Interviewer: The starting design is an 88-residue minibinder against a DUF2185 domain-containing protein from Gammaproteobacteria.

Target: MKFNDNYGVYVCPHVFNQESPVFVCVRDPDGDWQFFCHDEECPENSEPHLIGVGHLTEADPSINELTTLAPNTFAERQSPEEPWLFGEIE

Starting binder: RFNFSESRAGRNPTARLFRFIQQALLEGSLEEAVRRAAARFPQFDEALIREIARIDVAPLRENGEFGEYSLSELEEIVRRLKRRLGLQ

Modelled complex:
């Protein structure tokens, strides 16, 4: 399964500007997907962009593995070469 | 660790409105999307919601781009539309 390329997702500026790969993905309580770099301060401190997810999946097809996230869950990885590890948001 | 309900997107109703409208347009007609968004976001005028649904930031963009807007830019769009519509 994969995302529709036009599906809107939030992305932190470091991922948006291609300064970092995606390290963390969250499906928030409203059911929206948010994508972040590895900086744990970024979700609270950085102004995200709203983009079509096709921008992310074209560069990194592994993003399509995240279509199965349930609300209030997240995925993280230690590098683009590592598999996604899944968890629940407390 | 991460607190995603405190993310800047998570606590911004304008961003939520744009995201909801974008999803609703992928699922149905403009009129259905407006009806759904007005019900979900009673704090926004239906006239404003309708104008948002008609502009290029909606998911109907041909190249898969949603407009690539920051939250501040989305809020500016809303301010400009409210001014044009005579809303507060």
């Amino acid at each position: 399964m994969k995302f529709n390329d036009n599906y809107g997702v939030y992305v932190c500026p470091h991922v948006f500007n291609q300064e970092s790969p995606v390290f963390v993905c969250v499906r928030d309580p409203d059911g929206d997907w948010q994508f972040f770099c590895h900086d744990e301060e970024c979700p609270e401190n950085s102004e995200p962009h709203l983009i079509g997810v096709g921008h992310l999946t074209e560069a990194d097809p592994s993003i399509n593995e995240l279509t199965t996230l349930a609300p209030n869950t997240f995925a993280e990885r230690q590098s683009p070469e590592e598999p996604w590890l899944f968890g629940e948001i407390e | 660790r991460f607190n995603f309900s405190e993310s800047r997107a998570g606590r911004n109703p304008t961003a939520r409105l744009f995201r909801f409208i974008q999803q609703a347009l992928l699922e149905g007609s403009l009129e259905e999307a407006v009806r759904r968004a007005a019900a979900r976001f009673p704090q926004f005028d239906e006239a404003l919601i309708r104008e948002i649904a008609r502009i290029d930031v909606a998911p109907l963009r041909e190249n898969g781009e949603f407009g690539e807007y920051s939250l501040s830019e989305l809020e500016e769009i809303v301010r400009r539309l409210k001014r044009r519509l005579g809303l507060q």

How does it sit?

Designer: Every structure and mutation effect here is computed, not measured. The binder's opening loop lays Phe2 and Phe4 against target Val24 and Pro43. From helix 1, Arg16 forms salt bridges with target Asp28, Asp30 and Asp32, the last shared with binder Arg19. A later loop and the start of helix 4 make backbone hydrogen bonds with target Leu50 and Pro48.

Interviewer: Do Phe2→Arg and Glu68→Asp weaken or strengthen the binder's grip?

Designer: Neither, the predicted grip is essentially unchanged, so the start remains the current lead. Position 2 trades packing against target Val24, Glu40 and Pro43 for a possibly compensating salt bridge with Glu76. The shorter Asp68 loses the hydrogen bond to target His55.

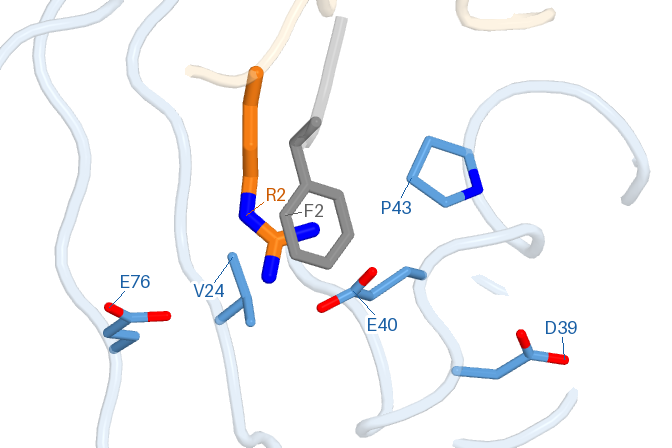
Phe2→Arg near target Val24, Pro43 and Glu76, with the old side chain gray, the new orange and target residues blue. Dashes in these pictures mark polar contacts in a single prediction; some don't hold up in repeat predictions, and the text doesn't count them.

Interviewer: Is complex formation favoured or disfavoured by Glu68→Asn with Leu71→Asn?

Designer: Disfavoured in the prediction, with no reliable placement of the binder. Glu68 lay against target Phe16 and Ile51, and Leu71 against target Glu47 and Pro48. Small, polar asparagines may cover those surfaces poorly.

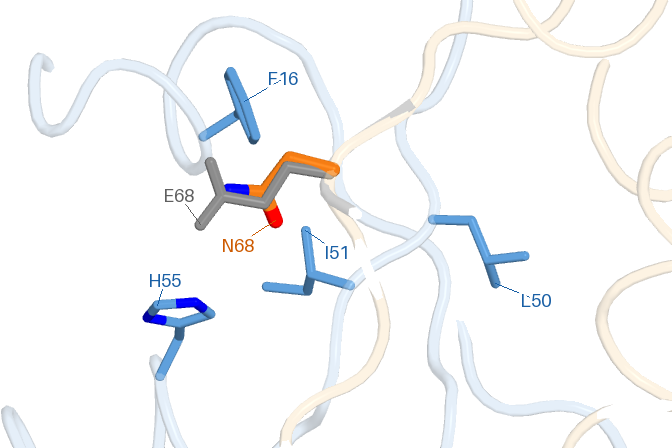
Glu68→Asn beside target Phe16, Ile51 and His55.

Interviewer: With Arg8→Ile and Glu65→Thr, does the binder become less sticky?

Designer: No, it is modelled as about equally sticky. Ile8 gives up the salt bridge to target Glu47 but keeps the backbone bond to Pro43 and reaches Pro48. Loop position 65 only grazes target Asn6 either way.

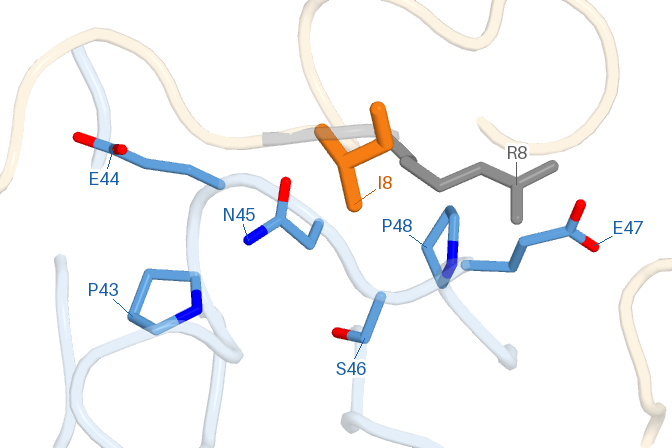
Arg8→Ile beside target Pro43, Glu47 and Pro48.

Interviewer: Does Arg8→Phe do anything to binding?

Designer: Yes, it greatly strengthens predicted binding, and this variant becomes the current lead. The bonds to target Pro43 and Glu47 go, but the ring gains contact with target Val11, Cys12, Gln34, Phe36 and Pro48. In this pose, burying that largely nonpolar surface probably outweighs the loss.

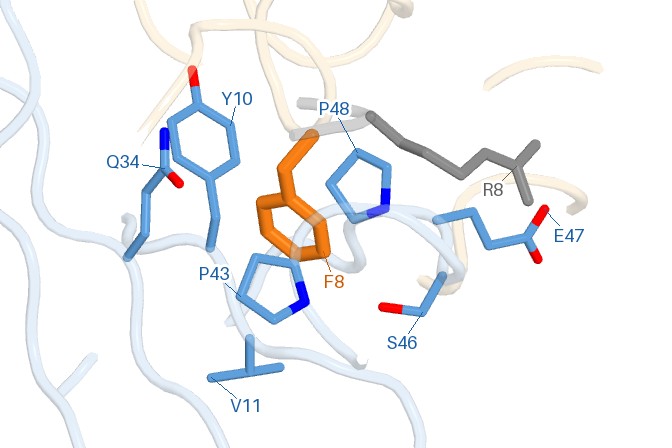
Arg8→Phe among target Val11, Gln34 and Pro48.

Interviewer: Is binding preserved when Phe2→Arg and Glu68→Asp are made on this lead?

Designer: No, predicted binding is reduced. Arg2 leaves target Val24 and Pro43 for a salt bridge with Glu40. Asp68 gains a hydrogen bond to target His55, while binder Phe66 loses one. A previously neutral pair can evidently be costly in another background.

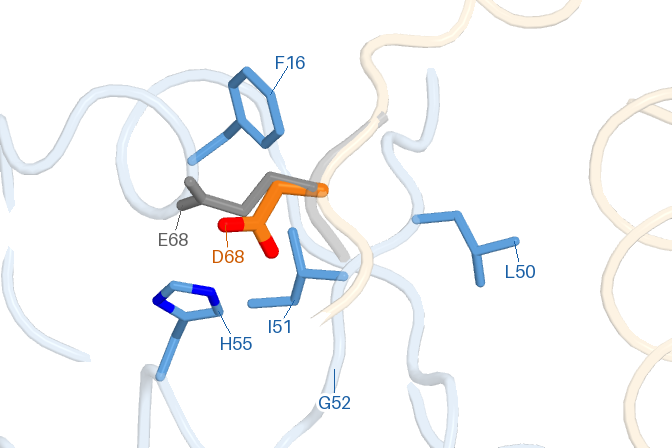
Glu68→Asp near target Ile51 and His55.

Interviewer: Do Arg19→Lys and Leu60→His loosen or tighten the grip?

Designer: They loosen the computed grip. Lys19 keeps arginine's bonds to target Tyr7, Gly8 and Asp32. However, His60 in helix 3 loses leucine's contact with target Asn6, and binder Gln22 loses its hydrogen bonds nearby, so the cost may lie there.

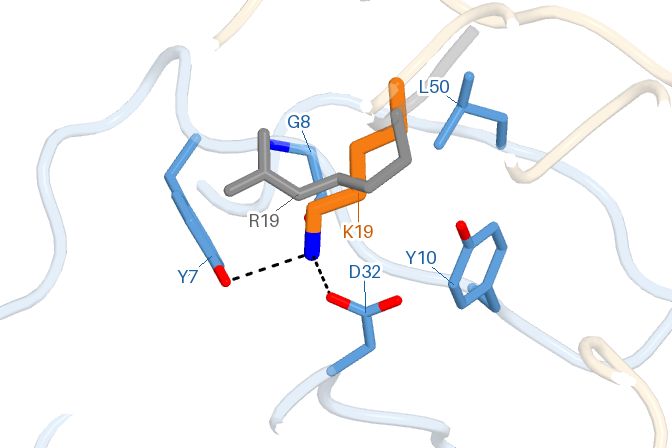
Arg19→Lys with target Tyr7, Gly8 and Asp32.

Interviewer: Do Phe8→Leu and Leu71→Tyr favour or disfavour the complex?

Designer: They strongly disfavour it in the prediction, leaving the pose uncertain. Leucine may underfill the ring's site by target Val11 and Phe36, or tyrosine may crowd target Pro48. Their effects cannot be separated.

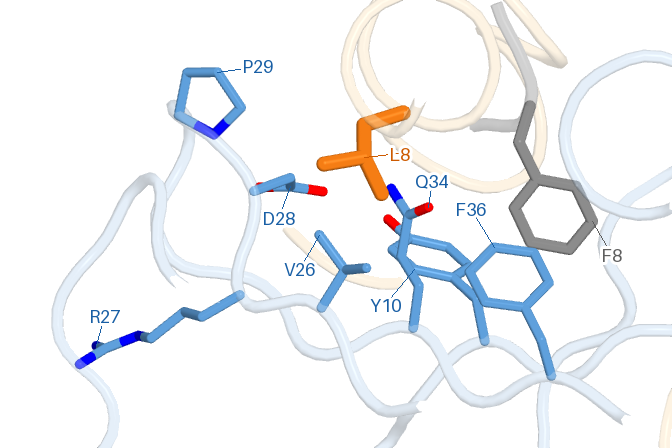
Phe8→Leu, laid onto the earlier design's pose, near target Tyr10, Gln34 and Phe36.

Interviewer: Is the binder more or less sticky with Gly67→Ala and Tyr69→Ala?

Designer: Far less sticky, as modelled, and no dependable pose emerges. These loop residues bonded backbone to backbone with target Gly52 and Leu50. Alanine can make such bonds too, but the loop's shape may need glycine's flexibility or tyrosine's bulk.

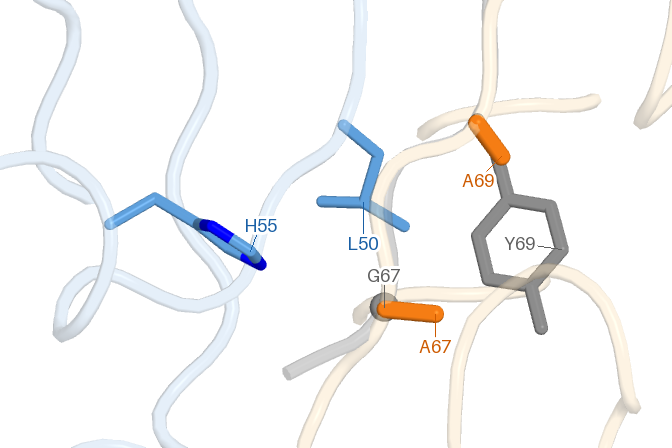
Gly67→Ala and Tyr69→Ala near target Leu50 and His55.

Interviewer: Do Asn3→Lys, Ala15→Phe and Arg16→Ser affect binding?

Designer: Yes, predicted binding falls sharply, with no trustworthy pose. Serine cannot replace Arg16's salt bridges to the target's aspartates, and phenylalanine may be too bulky where Ala15 met target Tyr10. Asn3 only brushed target Glu44, making it a less obvious suspect.

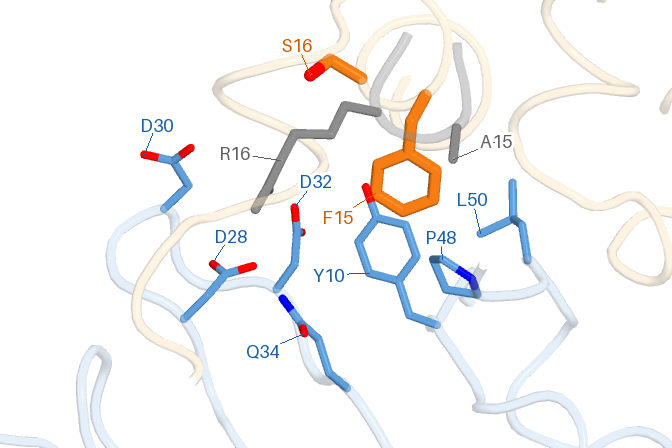
Arg16→Ser and Ala15→Phe near target Tyr10, Asp28, Asp30 and Asp32.

Interviewer: Is binding preserved in the Leu74→Phe variant?

Designer: No, predicted binding is greatly reduced. Leu74 in helix 4 rested against target Leu50. A larger, rigid ring probably fits badly there, though the new pose is too uncertain to show it.

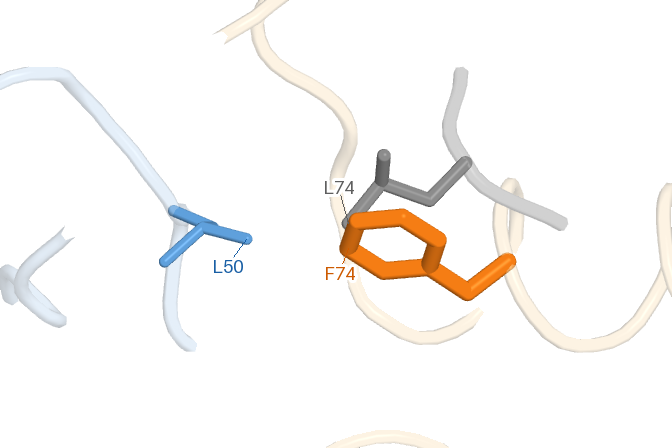
Leu74→Phe beside target Leu50.

Interviewer: Do Ser7→Thr and Ala15→Met weaken or strengthen the grip?

Designer: They strengthen the predicted grip, and both join Phe8 in the current lead. The pose shifts, and Thr7 hydrogen-bonds to target Gln34, where serine only skimmed target Pro43 and Glu44. Met15 keeps alanine's contact with target Tyr10 and extends to Pro48, His49 and Leu50. A flexible, nonpolar chain plausibly suits that surface, although either mutation could supply the gain.

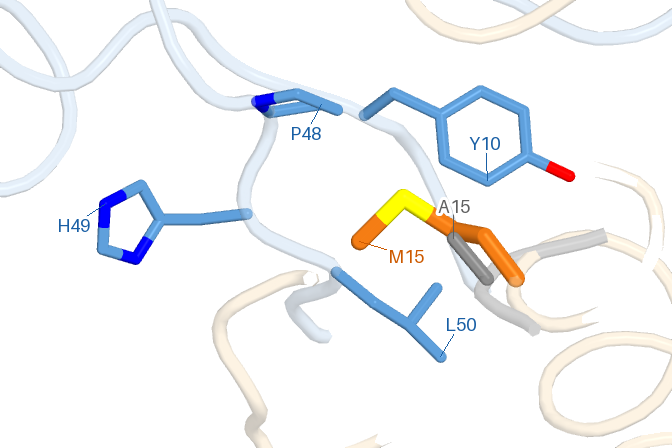
Ala15→Met among target Tyr10, Pro48, His49 and Leu50.

Interviewer: Is complex formation favoured or disfavoured by Gly10→Ser with Gln22→Met?

Designer: Disfavoured, as computed. Loop position 10 has no lasting target contact, and position 22 in helix 1 hardly meets target Leu50, before or after, so neither explains it directly. Elsewhere, hydrogen bonds to target Gly52 and Glu47 disappear.

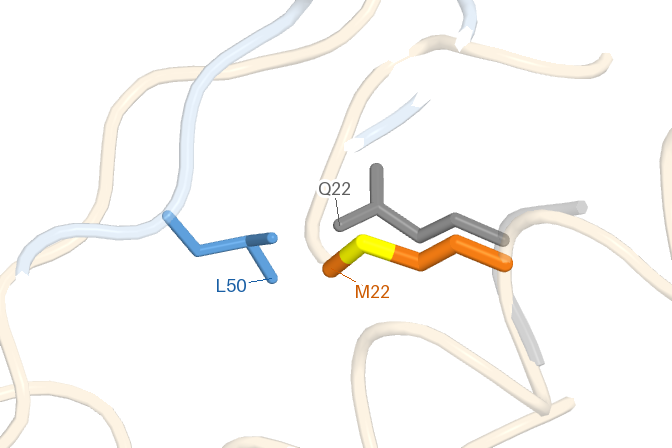
Gln22→Met beside target Leu50.

Interviewer: How does stickiness respond to Asn3→Phe with Gln22→Met?

Designer: The binder is predicted to be less sticky. Both positions go from glancing contact to packing, Phe3 on target Val26 and Met22 on target Leu50. But Phe2 loses target Val24 and Pro43, and Phe4 loses target Phe74, suggesting that the added ring displaces its neighbours.

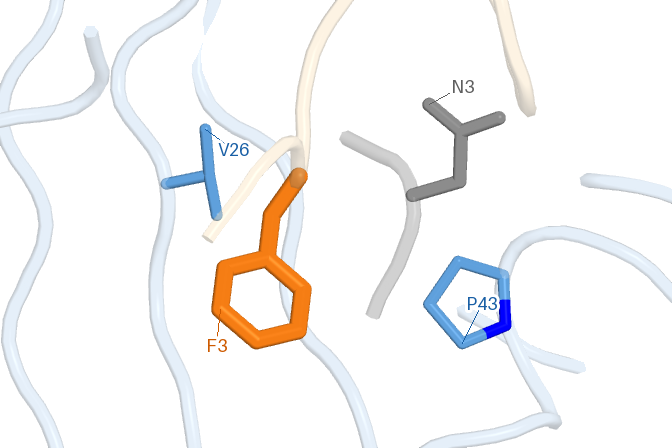
Asn3→Phe near target Val26 and Pro43, with the old binder laid onto the new pose.

Interviewer: Do Glu6→Asn and Phe8→Arg do anything to binding?

Designer: Not really, the pair is predicted to be neutral and is not kept. Arg8 surrenders packing against target Val11, Cys12 and Phe36 but bonds to the backbone of target Pro43 and Asn45. Binder Asn6 gains only faint contact. Phenylalanine's earlier advantage may have depended on the earlier pose.

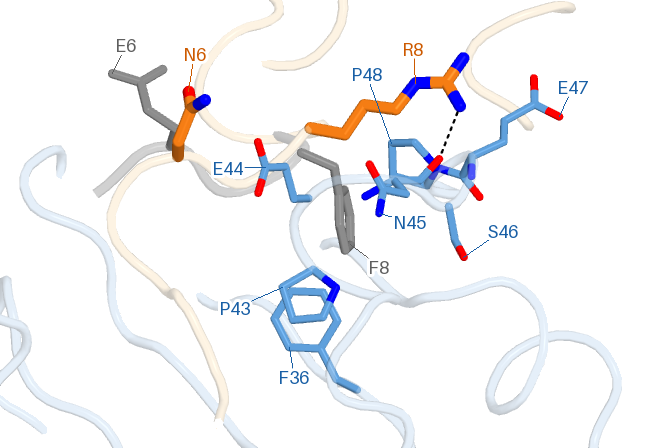
Phe8→Arg and Glu6→Asn near target Phe36, Pro43 and Asn45.

Interviewer: Is binding preserved with Ser5→Gly, Phe8→Arg and Asp56→Tyr?

Designer: Preserved and improved in the prediction, so all three enter the current lead. Arg8 makes much the same exchange as before. Gly5 and helix 3's Tyr56 newly graze target Ile89 and Leu50, respectively, while binder Arg40 gains a salt bridge to target Asp30. Loop flexibility or removing a negative charge near an acidic target might help, but neither is isolated.

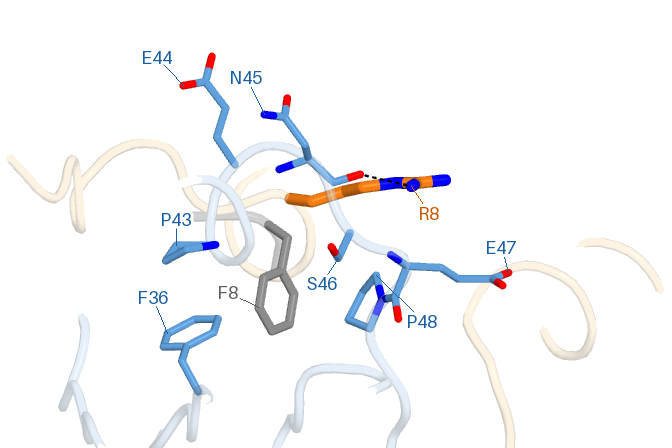
Phe8→Arg with target Pro43, Asn45 and Pro48.

Interviewer: Do Phe4→Leu and Pro59→Asn loosen or tighten the grip?

Designer: They tighten the modelled grip, and both are carried forward. Leu4 retains target Val24, Phe74 and Ile89 while trading Val26 for Phe36 and Pro43, so a branched side chain may suit this hydrophobic patch. Position 59 in helix 3 makes no stable target contact either way, but could act indirectly.

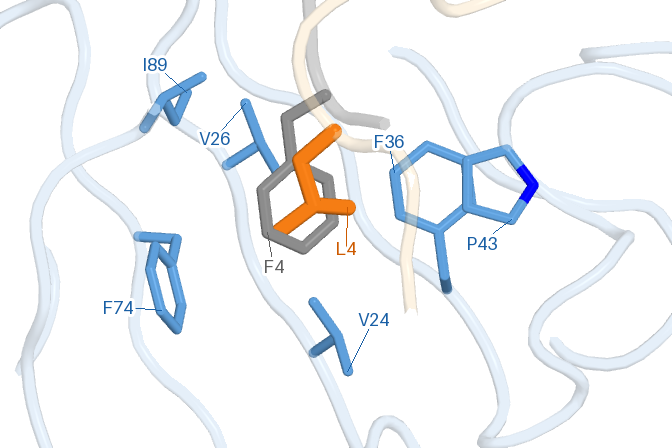
Phe4→Leu among target Val24, Phe36, Pro43 and Phe74.

Interviewer: Does Gln22→Met alone favour or disfavour the complex?

Designer: Neither, predicted formation is essentially unaffected, and glutamine stays. Both side chains lie against target Leu50. This hints that Gly10→Ser and Asn3→Phe caused the earlier losses, though the background has since changed.

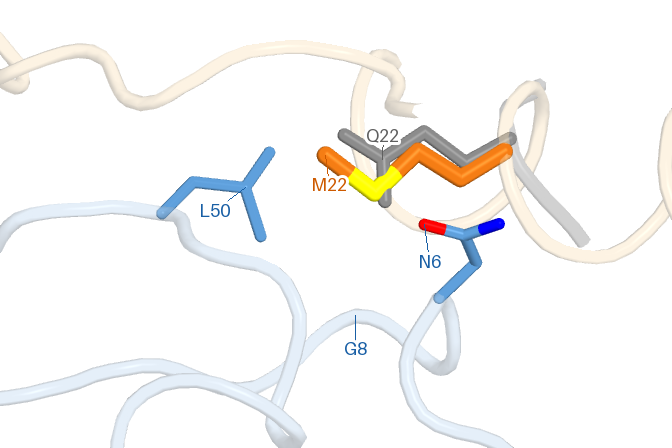
Gln22→Met near target Asn6, Gly8 and Leu50.

Interviewer: With Glu65→Phe, does the binder become less sticky?

Designer: No, its expected stickiness is about the same, and the current lead stands. Position 65 swaps a hydrogen bond to target His55 for a light touch on Asn6. Binder Asn3 gains a bond to target Glu44, perhaps compensating.

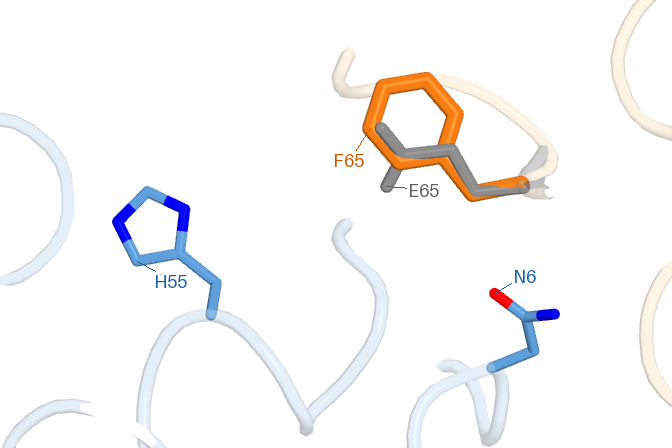
Glu65→Phe near target Asn6 and His55.

Interviewer: Which design comes out best overall?

Designer: The one carrying Phe4→Leu, Ser5→Gly, Ser7→Thr, Ala15→Met, Asp56→Tyr and Pro59→Asn, with position 8 back to arginine. Its predicted binding is far better than the start's, and its interface is confidently modelled.

Final binder: RFNLGETRAGRNPTMRLFRFIQQALLEGSLEEAVRRAAARFPQFDEALIREIARIYVANLRENGEFGEYSLSELEEIVRRLKRRLGLQ

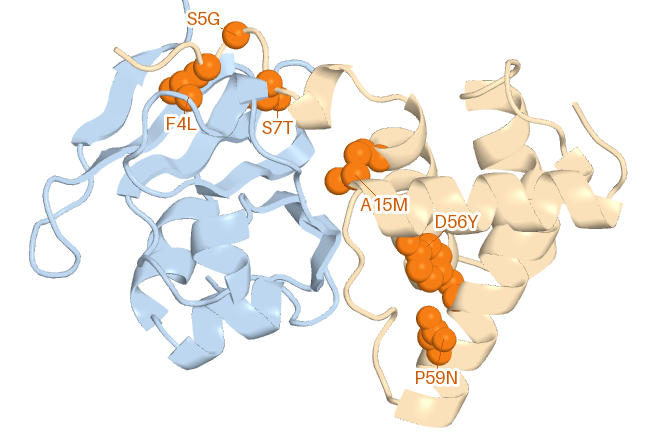
The final complex, with the target pale blue, the binder pale orange and side chains that differ from the start as orange spheres.

Interviewer: What does this target want from a binder?

Designer: The predictions favour nonpolar side chains at binder positions 2 and 4, covering the patch around target Val24 and Pro43, with Thr7 bonding to target Gln34. Position 8 can work through aromatic packing or arginine's hydrogen bonds, depending on its surroundings. In helix 1, the favoured designs put flexible, nonpolar Met15 between target Tyr10 and Leu50, and positive charges at 16 and 19 against the target's aspartates. They also keep backbone pairing through Tyr69 and Leu71, and leucine at 74.

The clearest thing to avoid is phenylalanine at 74. With less certainty, because those mutations came in combination, the predictions also discourage adding a ring at 3, replacing Gly10 or Leu71, removing Arg16's charge, or putting alanines at 67 and 69.